# Designing an antibody against an archaeal LexA DNA-binding domain

The surface covered by this antibody is mostly helical. A hydrophobic patch runs along one helix, bordered by charged and polar side chains, with a second helix and a strand region nearby. The target is the LexA repressor DNA-binding domain-containing protein of a Thorarchaeota archaeon, and the binder is an antibody Fv.

Target sequence: MSEDLTELQRKIIALIIRENRRPSAITSTLRRCNKKVDQNGVMVALLDLEKRGLAERSTTKAWIAKGRAADYIDVE

Starting design: VH: EVKLVESGGGLVQPGGSLKLSCATSGFTFSKNRMYWVRQNSEKRLEWVAFISDDGDKTFYADIVKGRFTISRDNAKNTLYLQMSRLKSEDTAMYYCTRSDYDVNVDNVIVTPKEDWGQGTLVTVSA VL: DIQMTQTTSSLSASLGDRVTISCRASQDIDGYVNWYQQKPDGTVKLLIFYANFLGSGVPSRFSGSGSGTDYSLTISNLEQEDIATYFCQQEDKNPYTFGGGTKLEIL

The predicted pose of the binder on its target:
């Protein structure tokens, strides 16, 4: 299994590393820069991140990063 | 083959207790979120309780909170529901369910997997 | 609690028909709706997850749609095996509530 994440997944982690967010809010934010992003694509990405242990759902269905997710975002 | 087999139901008087078990096989139990769902004689479905894959998070429907306890033993691949202070409105068929997914990020596809047991009947009657 | 309303409790249709079953939430649930099929023998199967994702082994003649408070399940080209009761369920907020069910009969 490749350990590489998609560009979308890396952007999602950057959004949810410090603050939980619902898929609709993630989608809205990312669409500001890329209109091809849609909520189904965001949900697919989130569910894959969950299976990898890099994200989890909160009790209100918002998503927060977990585990080694910080390893996948660049500090510049 | 995924199997979920509930047991421990029966006839009990109001105020009584029961412990339900759900023996599982055919999947990696420790990586699956688990639920209890019940269906009353009017065929209405009602979610009862949730437990995360590692058991760290549990949630309950308000109507059962404080009376029911969901737990799991990942070494035995078994889910439990301890029910106390039972009431007539708790009479129902109780189902154990598991939730999982197959995800294909390249094709943007999710294939949800959810399996239900056959149920175990709990009857609370004077 | 979020109420899930299926106003149609029973529906009759013919083989080959297209039917749509509706479900309304008492508040916005942001696509967190599942659809379940319960056969007459009591077996339950997940059909649709998160408004429109098909469950494992579910034929493509089933589809889900909707947003906000209004959701629907569409069954195209009805077959005899589709005789069942269909339930919607929200998973947005605890407790995760179900609709009252819509029983489908085939004439």
């Amino acid at each position: 299994m490749s350990e590489d994440l998609t560009e979308l997944q890396r952007k999602i982690i950057a959004l949810i590393i410090r603050e939980n967010r619902r898929p609709s809010a993630i989608t809205s934010t990312l669409r500001r820069c890329n209109k091809k992003v849609d909520q189904n694509g965001v949900m697919v990405a989130l569910l894959d991140l969950e299976k990898r242990g890099l994200a989890e759902r909160s009790t209100t269905k918002a998503w927060i990063a977990k585990g080694r997710a910080a390893d996948y975002i660049d500090v510049e | 083959e995924v199997k979920l087999v509930e047991s421990g139901g029966g006839l009990v008087q109001p105020g009584g207790s029961l412990k339900l078990s759900c023996a599982t096989s055919g999947f990696t139990f420790s990586k699956n979120r688990m639920y209890w769902v019940r269906q009353n004689s009017e065929k209405r479905l009602e979610w009862v309780a949730f437990i995360s894959d590692d058991g760290d998070k549990t949630f309950y429907a308000d109507i059962v909170k404080g009376r029911f306890t969901i737990s799991r033993d990942n070494a035995k691949n078994t889910l439990y529901l301890q029910m106390s202070r039972l009431k007539s409105e708790d009479t129902a068929m109780y189902y154990c369910t598991r939730s999982d997914y197959d995800v294909n990020v390249d094709n943007v596809i999710v294939t949800p997997k959810e399996d239900w047991g056959q149920g175990t009947l709990v009857t609370v009657s004077a | 609690d979020i109420q899930m309303t299926q106003t149609t409790s029973s529906l009759s249709a013919s083989l080959g028909d297209r039917v749509t079953i509706s479900c309304r939430a008492s508040q916005d649930i942001d696509g967190y709706v599942n659809w379940y099929q319960q056969k007459p023998d009591g077996t339950v199967k997940l059909l649709i997850f998160y408004a429109n994702f098909l469950g494992s082994g579910v034929p493509s003649r089933f589809s889900g749609s909707g947003s906000g408070t209004d959701y629907s399940l569409t069954i195209s080209n009805l077959e005899q095996e589709d005789i069942a009761t269909y339930f919607c369920q929200q998973e947005d907020k605890n407790p995760y509530t179900f609709g009252g069910g819509t029983k489908l009969e085939i004439l």

Numbering is sequential along each chain rather than by an antibody scheme. Binder residues are labelled heavy or light, and all others belong to the target. Structures and outcomes alike come from computation, and none has been measured experimentally.

At the start, heavy CDR-H3 and light CDR-L2 cover the patch formed by Met43, Val44 and Leu47, while light CDR-L1 and CDR-L3 reach Arg22. Each trial is made on, and compared with, the best design so far, called the working design.

## Trial 1. Light D30E

Light D30E underperforms the starting design in silico. In CDR-L1, light Asp30 forms a salt bridge with Arg22 and a hydrogen bond with Ser24. Glutamate keeps both and adds packing against Arg22, so the contacts do not explain the loss. Its longer, more flexible side chain may be costlier to hold in place.

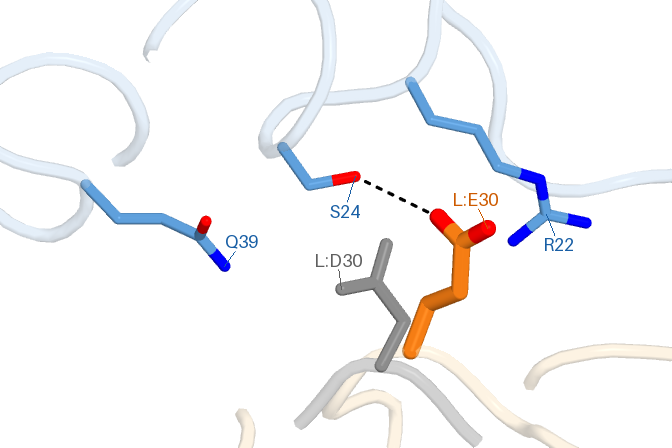
Light D30E beside Arg22, Ser24 and Gln39, with the old side chain gray, the new one orange and the target's residues blue. In every panel, a dashed line is a polar contact in that particular model; only those that persist from model to model count as bonds in the text.

## Trial 2. Light Y32R

The replacement light Y32R is predicted to destabilize the complex greatly. Light Tyr32, also in CDR-L1, rests against Pro23, Met43 and Lys61 and hydrogen-bonds to the Lys61 backbone. Arginine only grazes Trp63, and light Tyr50 loses its hydrogen bond to Gln39. A flexible cation is probably a poor substitute for a flat ring between nonpolar and basic side chains.

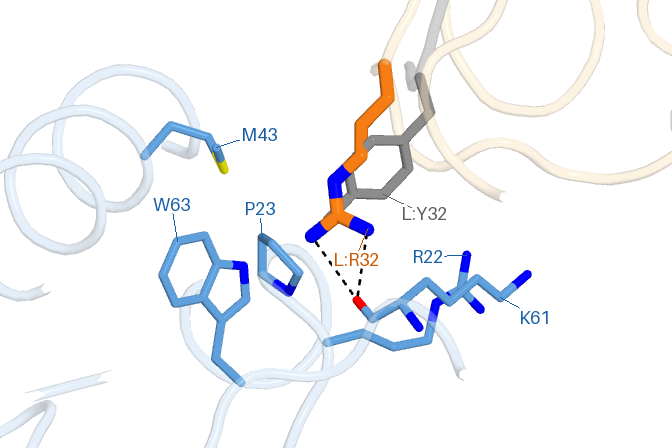
Light Y32R with Arg22, Pro23, Met43, Lys61 and Trp63.

## Trial 3. Heavy K113D

Heavy K113D outperforms the starting design in silico. Neither side chain at this CDR-H3 position makes a lasting contact with the target. Elsewhere, light Asp92 gains a salt bridge with Arg57, while heavy Phe59 leaves Thr59 and light Tyr32 stops packing on Lys61. The effect appears indirect, perhaps through loop shape or a charge better matched to the target's basic residues. This variant becomes the working design.

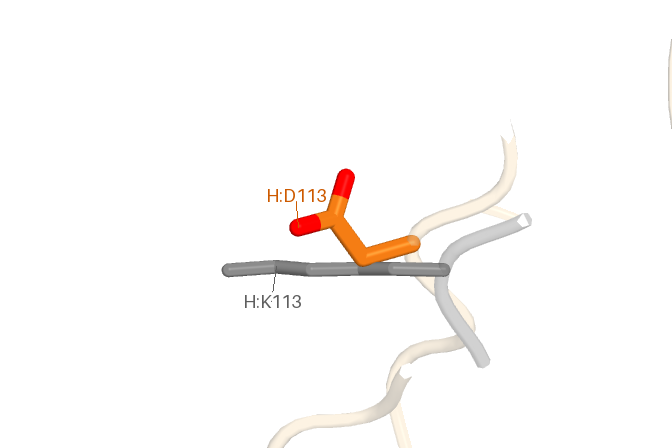
Heavy K113D, with no target residue near enough to be drawn.

## Trial 4. Heavy D106Q and light D30T/E91T

Together, heavy D106Q and light D30T/E91T underperform by a wide margin in silico, and no reliable binding mode emerges. In the working design, light Asp30 pairs with Arg22 and hydrogen-bonds to both Ser24 and Gln39. Light Glu91 bonds to Arg57 through its own backbone, and heavy Asp106 just brushes Thr6. Threonine cannot supply the salt bridge to Arg22, but three negative charges disappear at once, so no single replacement can be blamed.

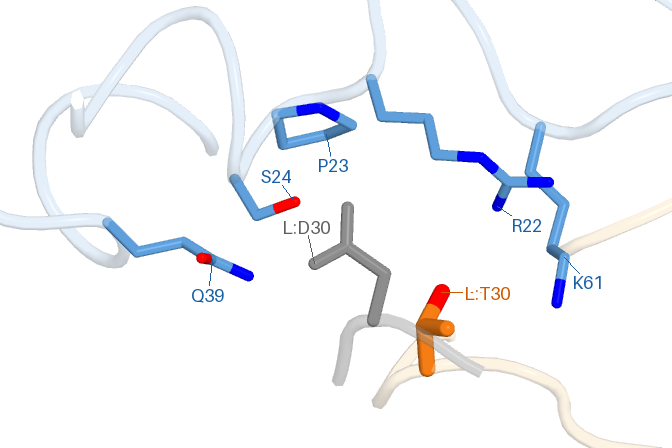
Light D30T with Arg22, Pro23, Ser24, Gln39 and Lys61.

## Trial 5. Light D92Y

A large destabilization of the complex is predicted for light D92Y. In CDR-L3, light Asp92 forms salt bridges with both Arg22 and Arg57, and its backbone also bonds to Arg57. The tyrosine variant cannot be placed on the target with confidence. A bulky, neutral ring presumably leaves the two arginines without their shared counter-charge.

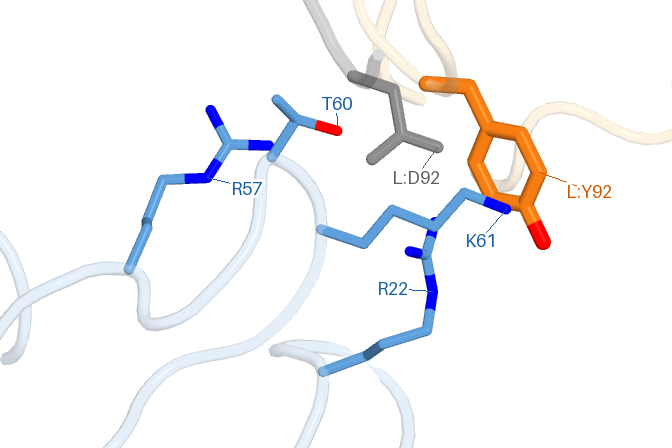
Light D92Y, laid onto the earlier design's pose, with Arg22, Arg57, Thr60 and Lys61.

## Trial 6. Heavy V105I

Heavy V105I performs about as well as the working design in silico. Heavy Val105, in CDR-H3, lies against Thr6, Val44 and Asp48. Isoleucine keeps Val44 and exchanges the other two for Gln9 and Ala45. This edge of the patch seems to accommodate an extra carbon without rewarding it, and valine is retained.

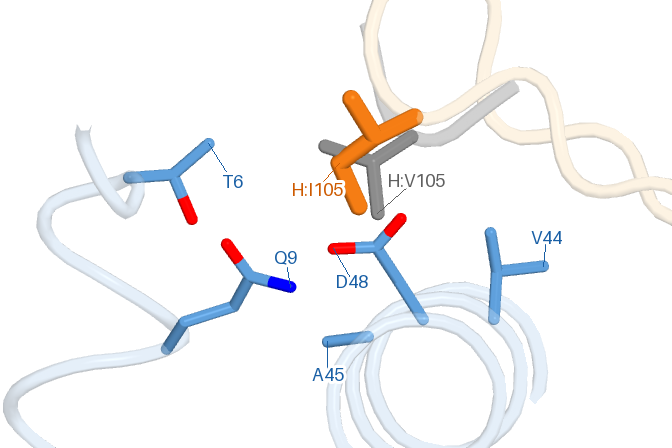
Heavy V105I with Thr6, Gln9, Val44, Ala45 and Asp48.

## Trial 7. Heavy V108G and light D30E/N94Y

Combining heavy V108G with light D30E/N94Y is predicted to destabilize the complex. Glycine gives up most of the packing of heavy Val108 on Val44. Light Glu30 keeps the Arg22 salt bridge but loses packing on Ser24 and the side-chain hydrogen bond to Gln39. Neither residue at light 94 makes a steady target contact. Meanwhile, light Phe53 leaves Asn40 and heavy Phe59 returns to Thr59. The lost contacts could explain the result, though the three effects cannot be separated here.

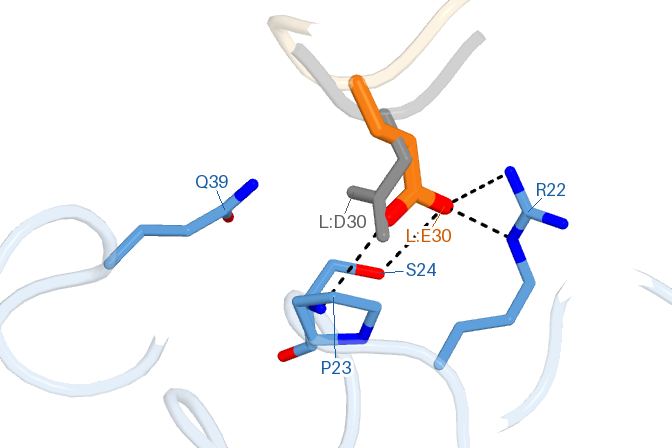
Light D30E within the triple variant, with Arg22, Pro23, Ser24 and Gln39.

## Trial 8. Light D30E

Made alone on the working design, light D30E underperforms in silico, as it did on the starting design. The Arg22 salt bridge survives, but the side chain no longer packs on Ser24 or bonds to the Ser24 backbone or to Gln39. Renewed packing of heavy Phe59 on Thr59 does not compensate. With charge unchanged, the likely lesson is that aspartate's shorter reach fits this polar site better.

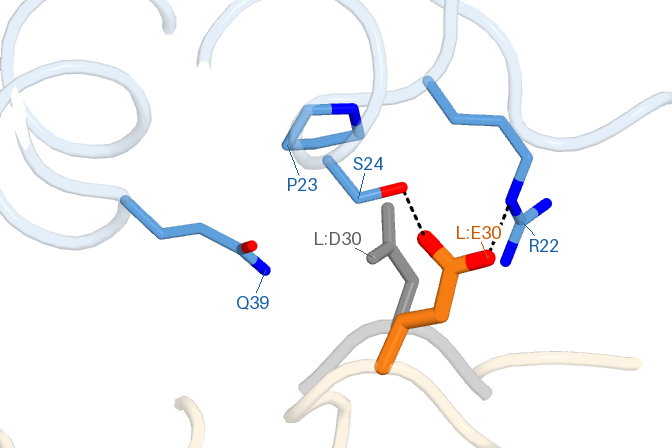
Light D30E as a single replacement, with Arg22, Pro23, Ser24 and Gln39.

## Trial 9. Light N94Y

On its own, light N94Y is predicted to stabilize the complex. Light Asn94 in CDR-L3 has no persistent target contact, and tyrosine only skims Lys61, which hardly explains the gain. The ring may help support the loop. The replacement is carried forward, and its appearance in trial 7 shows how a combination can conceal a useful change.

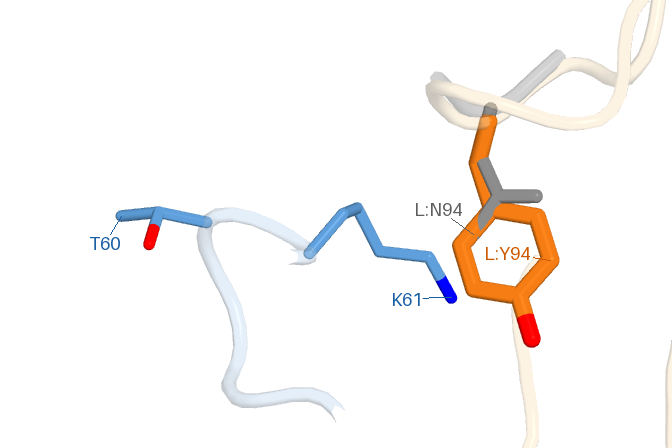
Light N94Y near Thr60 and Lys61.

## Trial 10. Light F53Y

Light F53Y markedly underperforms the working design in silico. Light Phe53, in CDR-L2, packs against Asn40 and Val44. Tyrosine preserves both contacts and adds a hydrogen bond to the Asn40 backbone, so the contacts give no clear reason for the loss. One possibility is that stripping water from the hydroxyl costs more than the new bond repays.

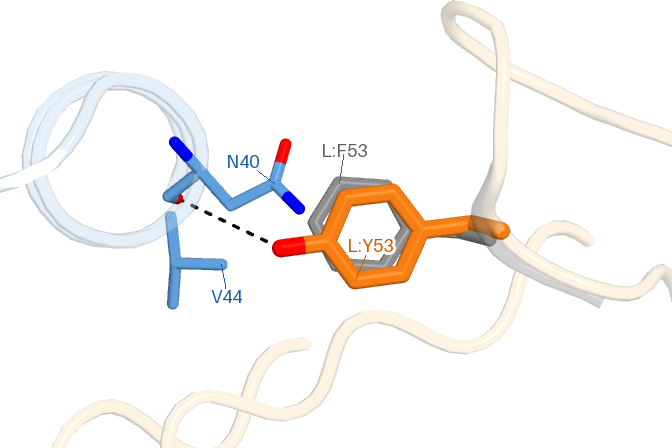
Light F53Y against Asn40 and Val44.

## Trial 11. Heavy Y101W/V108F and light Y50E

Heavy Y101W/V108F with light Y50E is predicted to destabilize the complex severely, leaving its arrangement uncertain. Heavy Tyr101 packs on Leu47 and Lys51, and its side chain hydrogen-bonds to Glu50 and the Leu47 backbone. Heavy Val108 covers Val44, while light Tyr50 covers Met43 and bonds to Gln39. Larger rings may crowd the helix, and glutamate puts a charge beside methionine, but their individual shares are unknown.

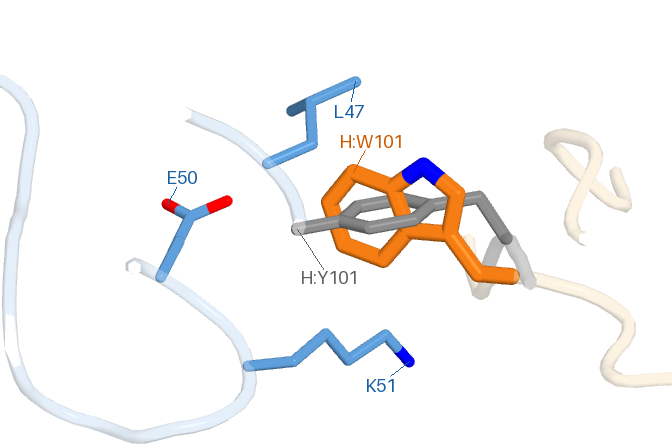
Heavy Y101W, laid onto the earlier design's pose, with Leu47, Glu50 and Lys51.

## Trial 12. Heavy V110P

With heavy V110P, the design underperforms badly in silico. Heavy Val110 spans Val44 and Leu47 in the middle of the hydrophobic patch, whereas the proline variant finds no dependable placement. Proline is also nonpolar, but it restricts the backbone and lacks an amide hydrogen, so it may distort the CDR-H3 loop that presents several valines to the helix.

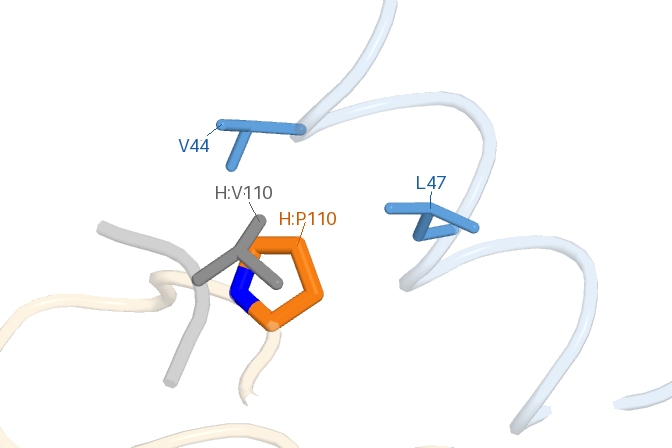
Heavy V110P with Val44 and Leu47.

## Trial 13. Heavy I109L and light Y32R/Y96F

Heavy I109L plus light Y32R/Y96F greatly underperforms in silico, and the model settles on no convincing complex. In the working design, light Tyr32 packs on Pro23, Met43 and Arg57 and hydrogen-bonds to Trp63. Light Tyr96 packs on Lys61 and forms a hydrogen bond with it that phenylalanine cannot make. Heavy Ile109 scarcely meets Val44. Light Y32R was very damaging alone in trial 2 and is the likeliest cause, although the others may contribute.

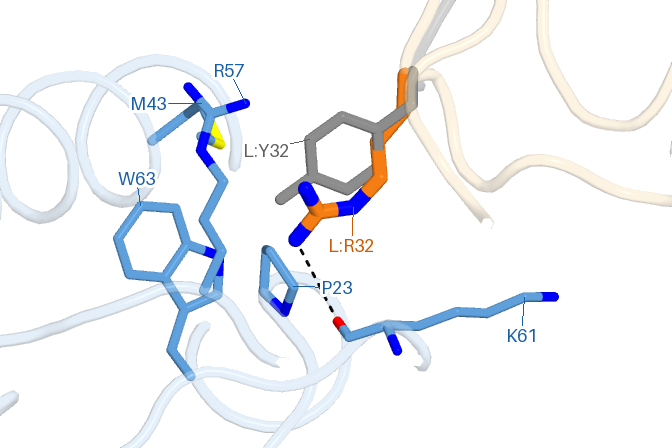
Light Y32R within the triple variant, with Pro23, Met43, Arg57, Lys61 and Trp63.

## Trial 14. Heavy V103I and light Y50V/F53W

Strong destabilization is predicted for heavy V103I combined with light Y50V/F53W. Heavy Ile103 keeps valine's contacts with Leu47 and Asp48 but trades Val44 for Lys51. Light Val50 loses the Gln39 hydrogen bond and most contact with Met43, which light Trp53 now reaches in addition to Asn40 and Val44.

The disturbance spreads. Heavy Tyr101 loses its bond to the Leu47 backbone, light Phe49 leaves Leu47, and light Tyr96 loses its bond to Lys61. Added packing of heavy Phe59 on Thr59 and heavy Val105 on Val44 does not offset this. Redistributing bulk seems to spoil a close fit, though no replacement is isolated.

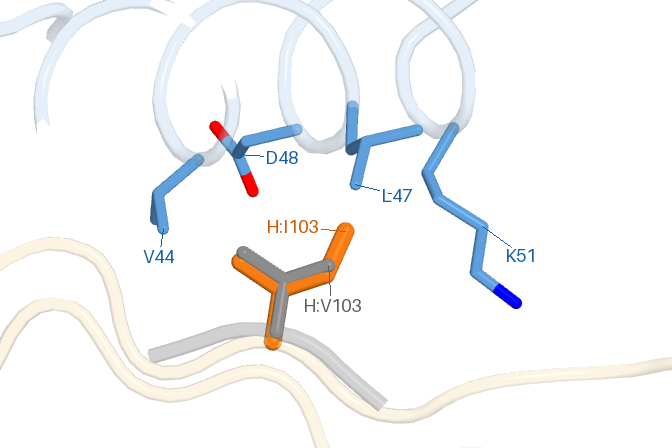
Heavy V103I with Val44, Leu47, Asp48 and Lys51.

## Trial 15. Light D28N

Light D28N underperforms the working design in silico. In CDR-L1, light Asp28 makes only glancing contact with Arg22, and asparagine makes no steady contact. Because the two side chains are similar in size, the result suggests that negative charge helps near this arginine even without a salt bridge.

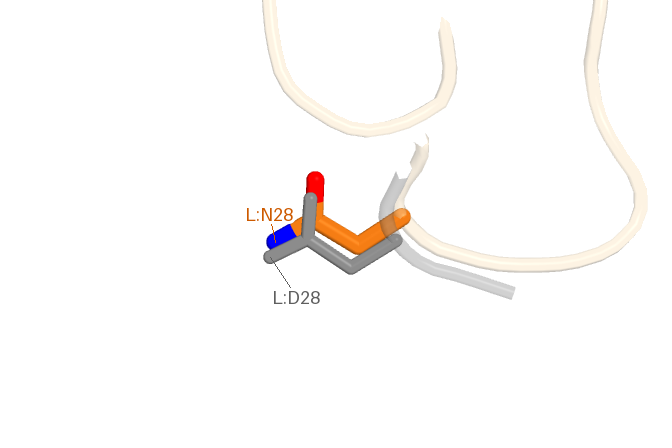
Light D28N, with no target residue close enough to appear.

## Trial 16. Heavy Y101E

Heavy Y101E is predicted to destabilize the complex sharply, and no trustworthy binding geometry remains. Glutamate might in principle pair with Lys51, but it removes the ring that covers Leu47 and Lys51. It also replaces a hydrogen-bond donor with a negative charge near Glu50, which probably turns an attraction into a repulsion.

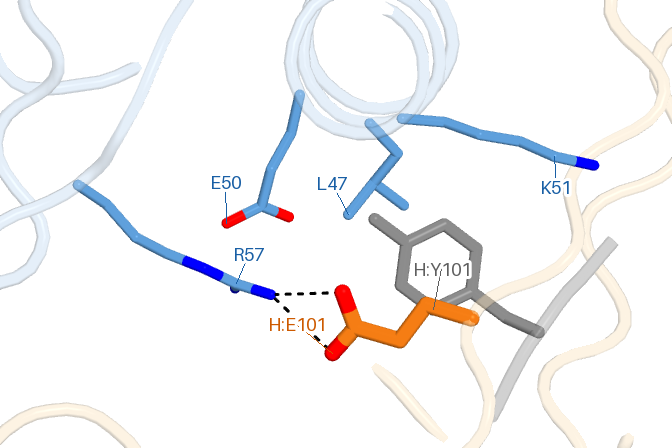
Heavy Y101E with Leu47, Glu50, Lys51 and Arg57.

## Trial 17. Light D30N

In silico, light D30N underperforms by a large margin and yields no well-defined complex. Asparagine has about the reach of light Asp30 and could still hydrogen-bond to Ser24 and Gln39, but it cannot form a salt bridge with Arg22. Set beside the milder losses with glutamate, this suggests that charge matters most here and length refines the fit.

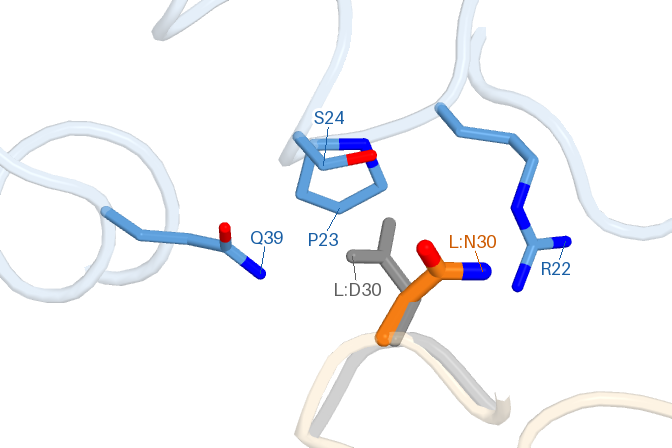
Light D30N, laid onto the earlier design's pose, with Arg22, Pro23, Ser24 and Gln39.

## Trial 18. Heavy I109T and light E91S/K93D

Heavy I109T with light E91S/K93D outperforms the working design in silico. Light Lys93 only brushes Thr60 and Lys61, whereas light Asp93 packs against Lys61, plausibly because like charges no longer face each other. Light Ser91 keeps the backbone hydrogen bond to Arg57, which needs no particular side chain. Heavy Thr109 stays as marginal to Val44 as isoleucine was, and light Tyr96 loses its bond to Lys61. The gain belongs to the three replacements as a group, and all are kept.

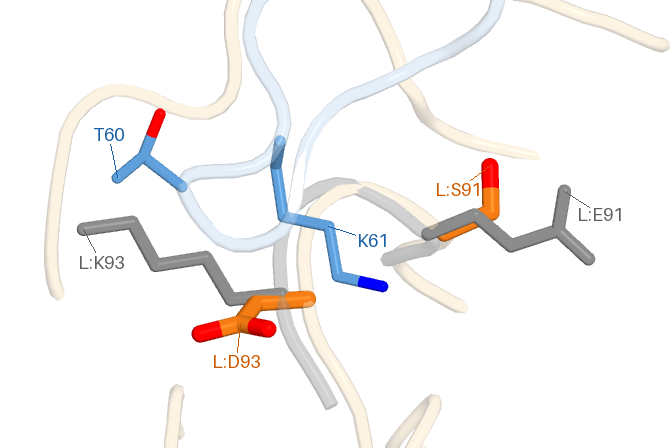
Light K93D and E91S near Thr60 and Lys61.

## The resulting design

The best design carries heavy I109T/K113D and light E91S/K93D/N94Y. It far outperforms the starting design in silico, and its interface is predicted with confidence.

Final design: VH: EVKLVESGGGLVQPGGSLKLSCATSGFTFSKNRMYWVRQNSEKRLEWVAFISDDGDKTFYADIVKGRFTISRDNAKNTLYLQMSRLKSEDTAMYYCTRSDYDVNVDNVTVTPDEDWGQGTLVTVSA VL: DIQMTQTTSSLSASLGDRVTISCRASQDIDGYVNWYQQKPDGTVKLLIFYANFLGSGVPSRFSGSGSGTDYSLTISNLEQEDIATYFCQQSDDYPYTFGGGTKLEIL

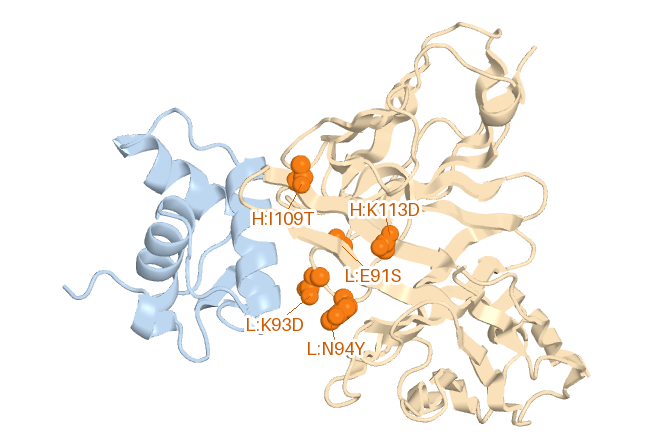
The whole final complex, with the target pale blue, the binder pale orange and side chains that differ from the start as orange spheres.

## What the target wants from a binder

Over Met43, Val44 and Leu47, the predictions favor close nonpolar packing from heavy Val103, Val108 and Val110 and light Phe49 and Phe53, with valine or isoleucine at heavy 105 on the edge. Tyrosines at heavy 101, light 32 and light 50 suit the borders, where each combines packing with hydrogen bonding.

Around Arg22 and Arg57, the predictions favor aspartate at light 30 and 92, supported by another at light 28. Heavy Asp100 similarly pairs with Lys51. The gains arise at positions with little or no initial target contact: aspartate at heavy 113, tyrosine at light 94, and the group that places aspartate at light 93 beside Lys61.

The changes to avoid, on these predictions, are neutralizing the aspartates near Arg22, lengthening light Asp30, exchanging heavy Tyr101 or light Tyr32 for a charged residue, adding a hydroxyl to light Phe53, and putting proline at heavy 110.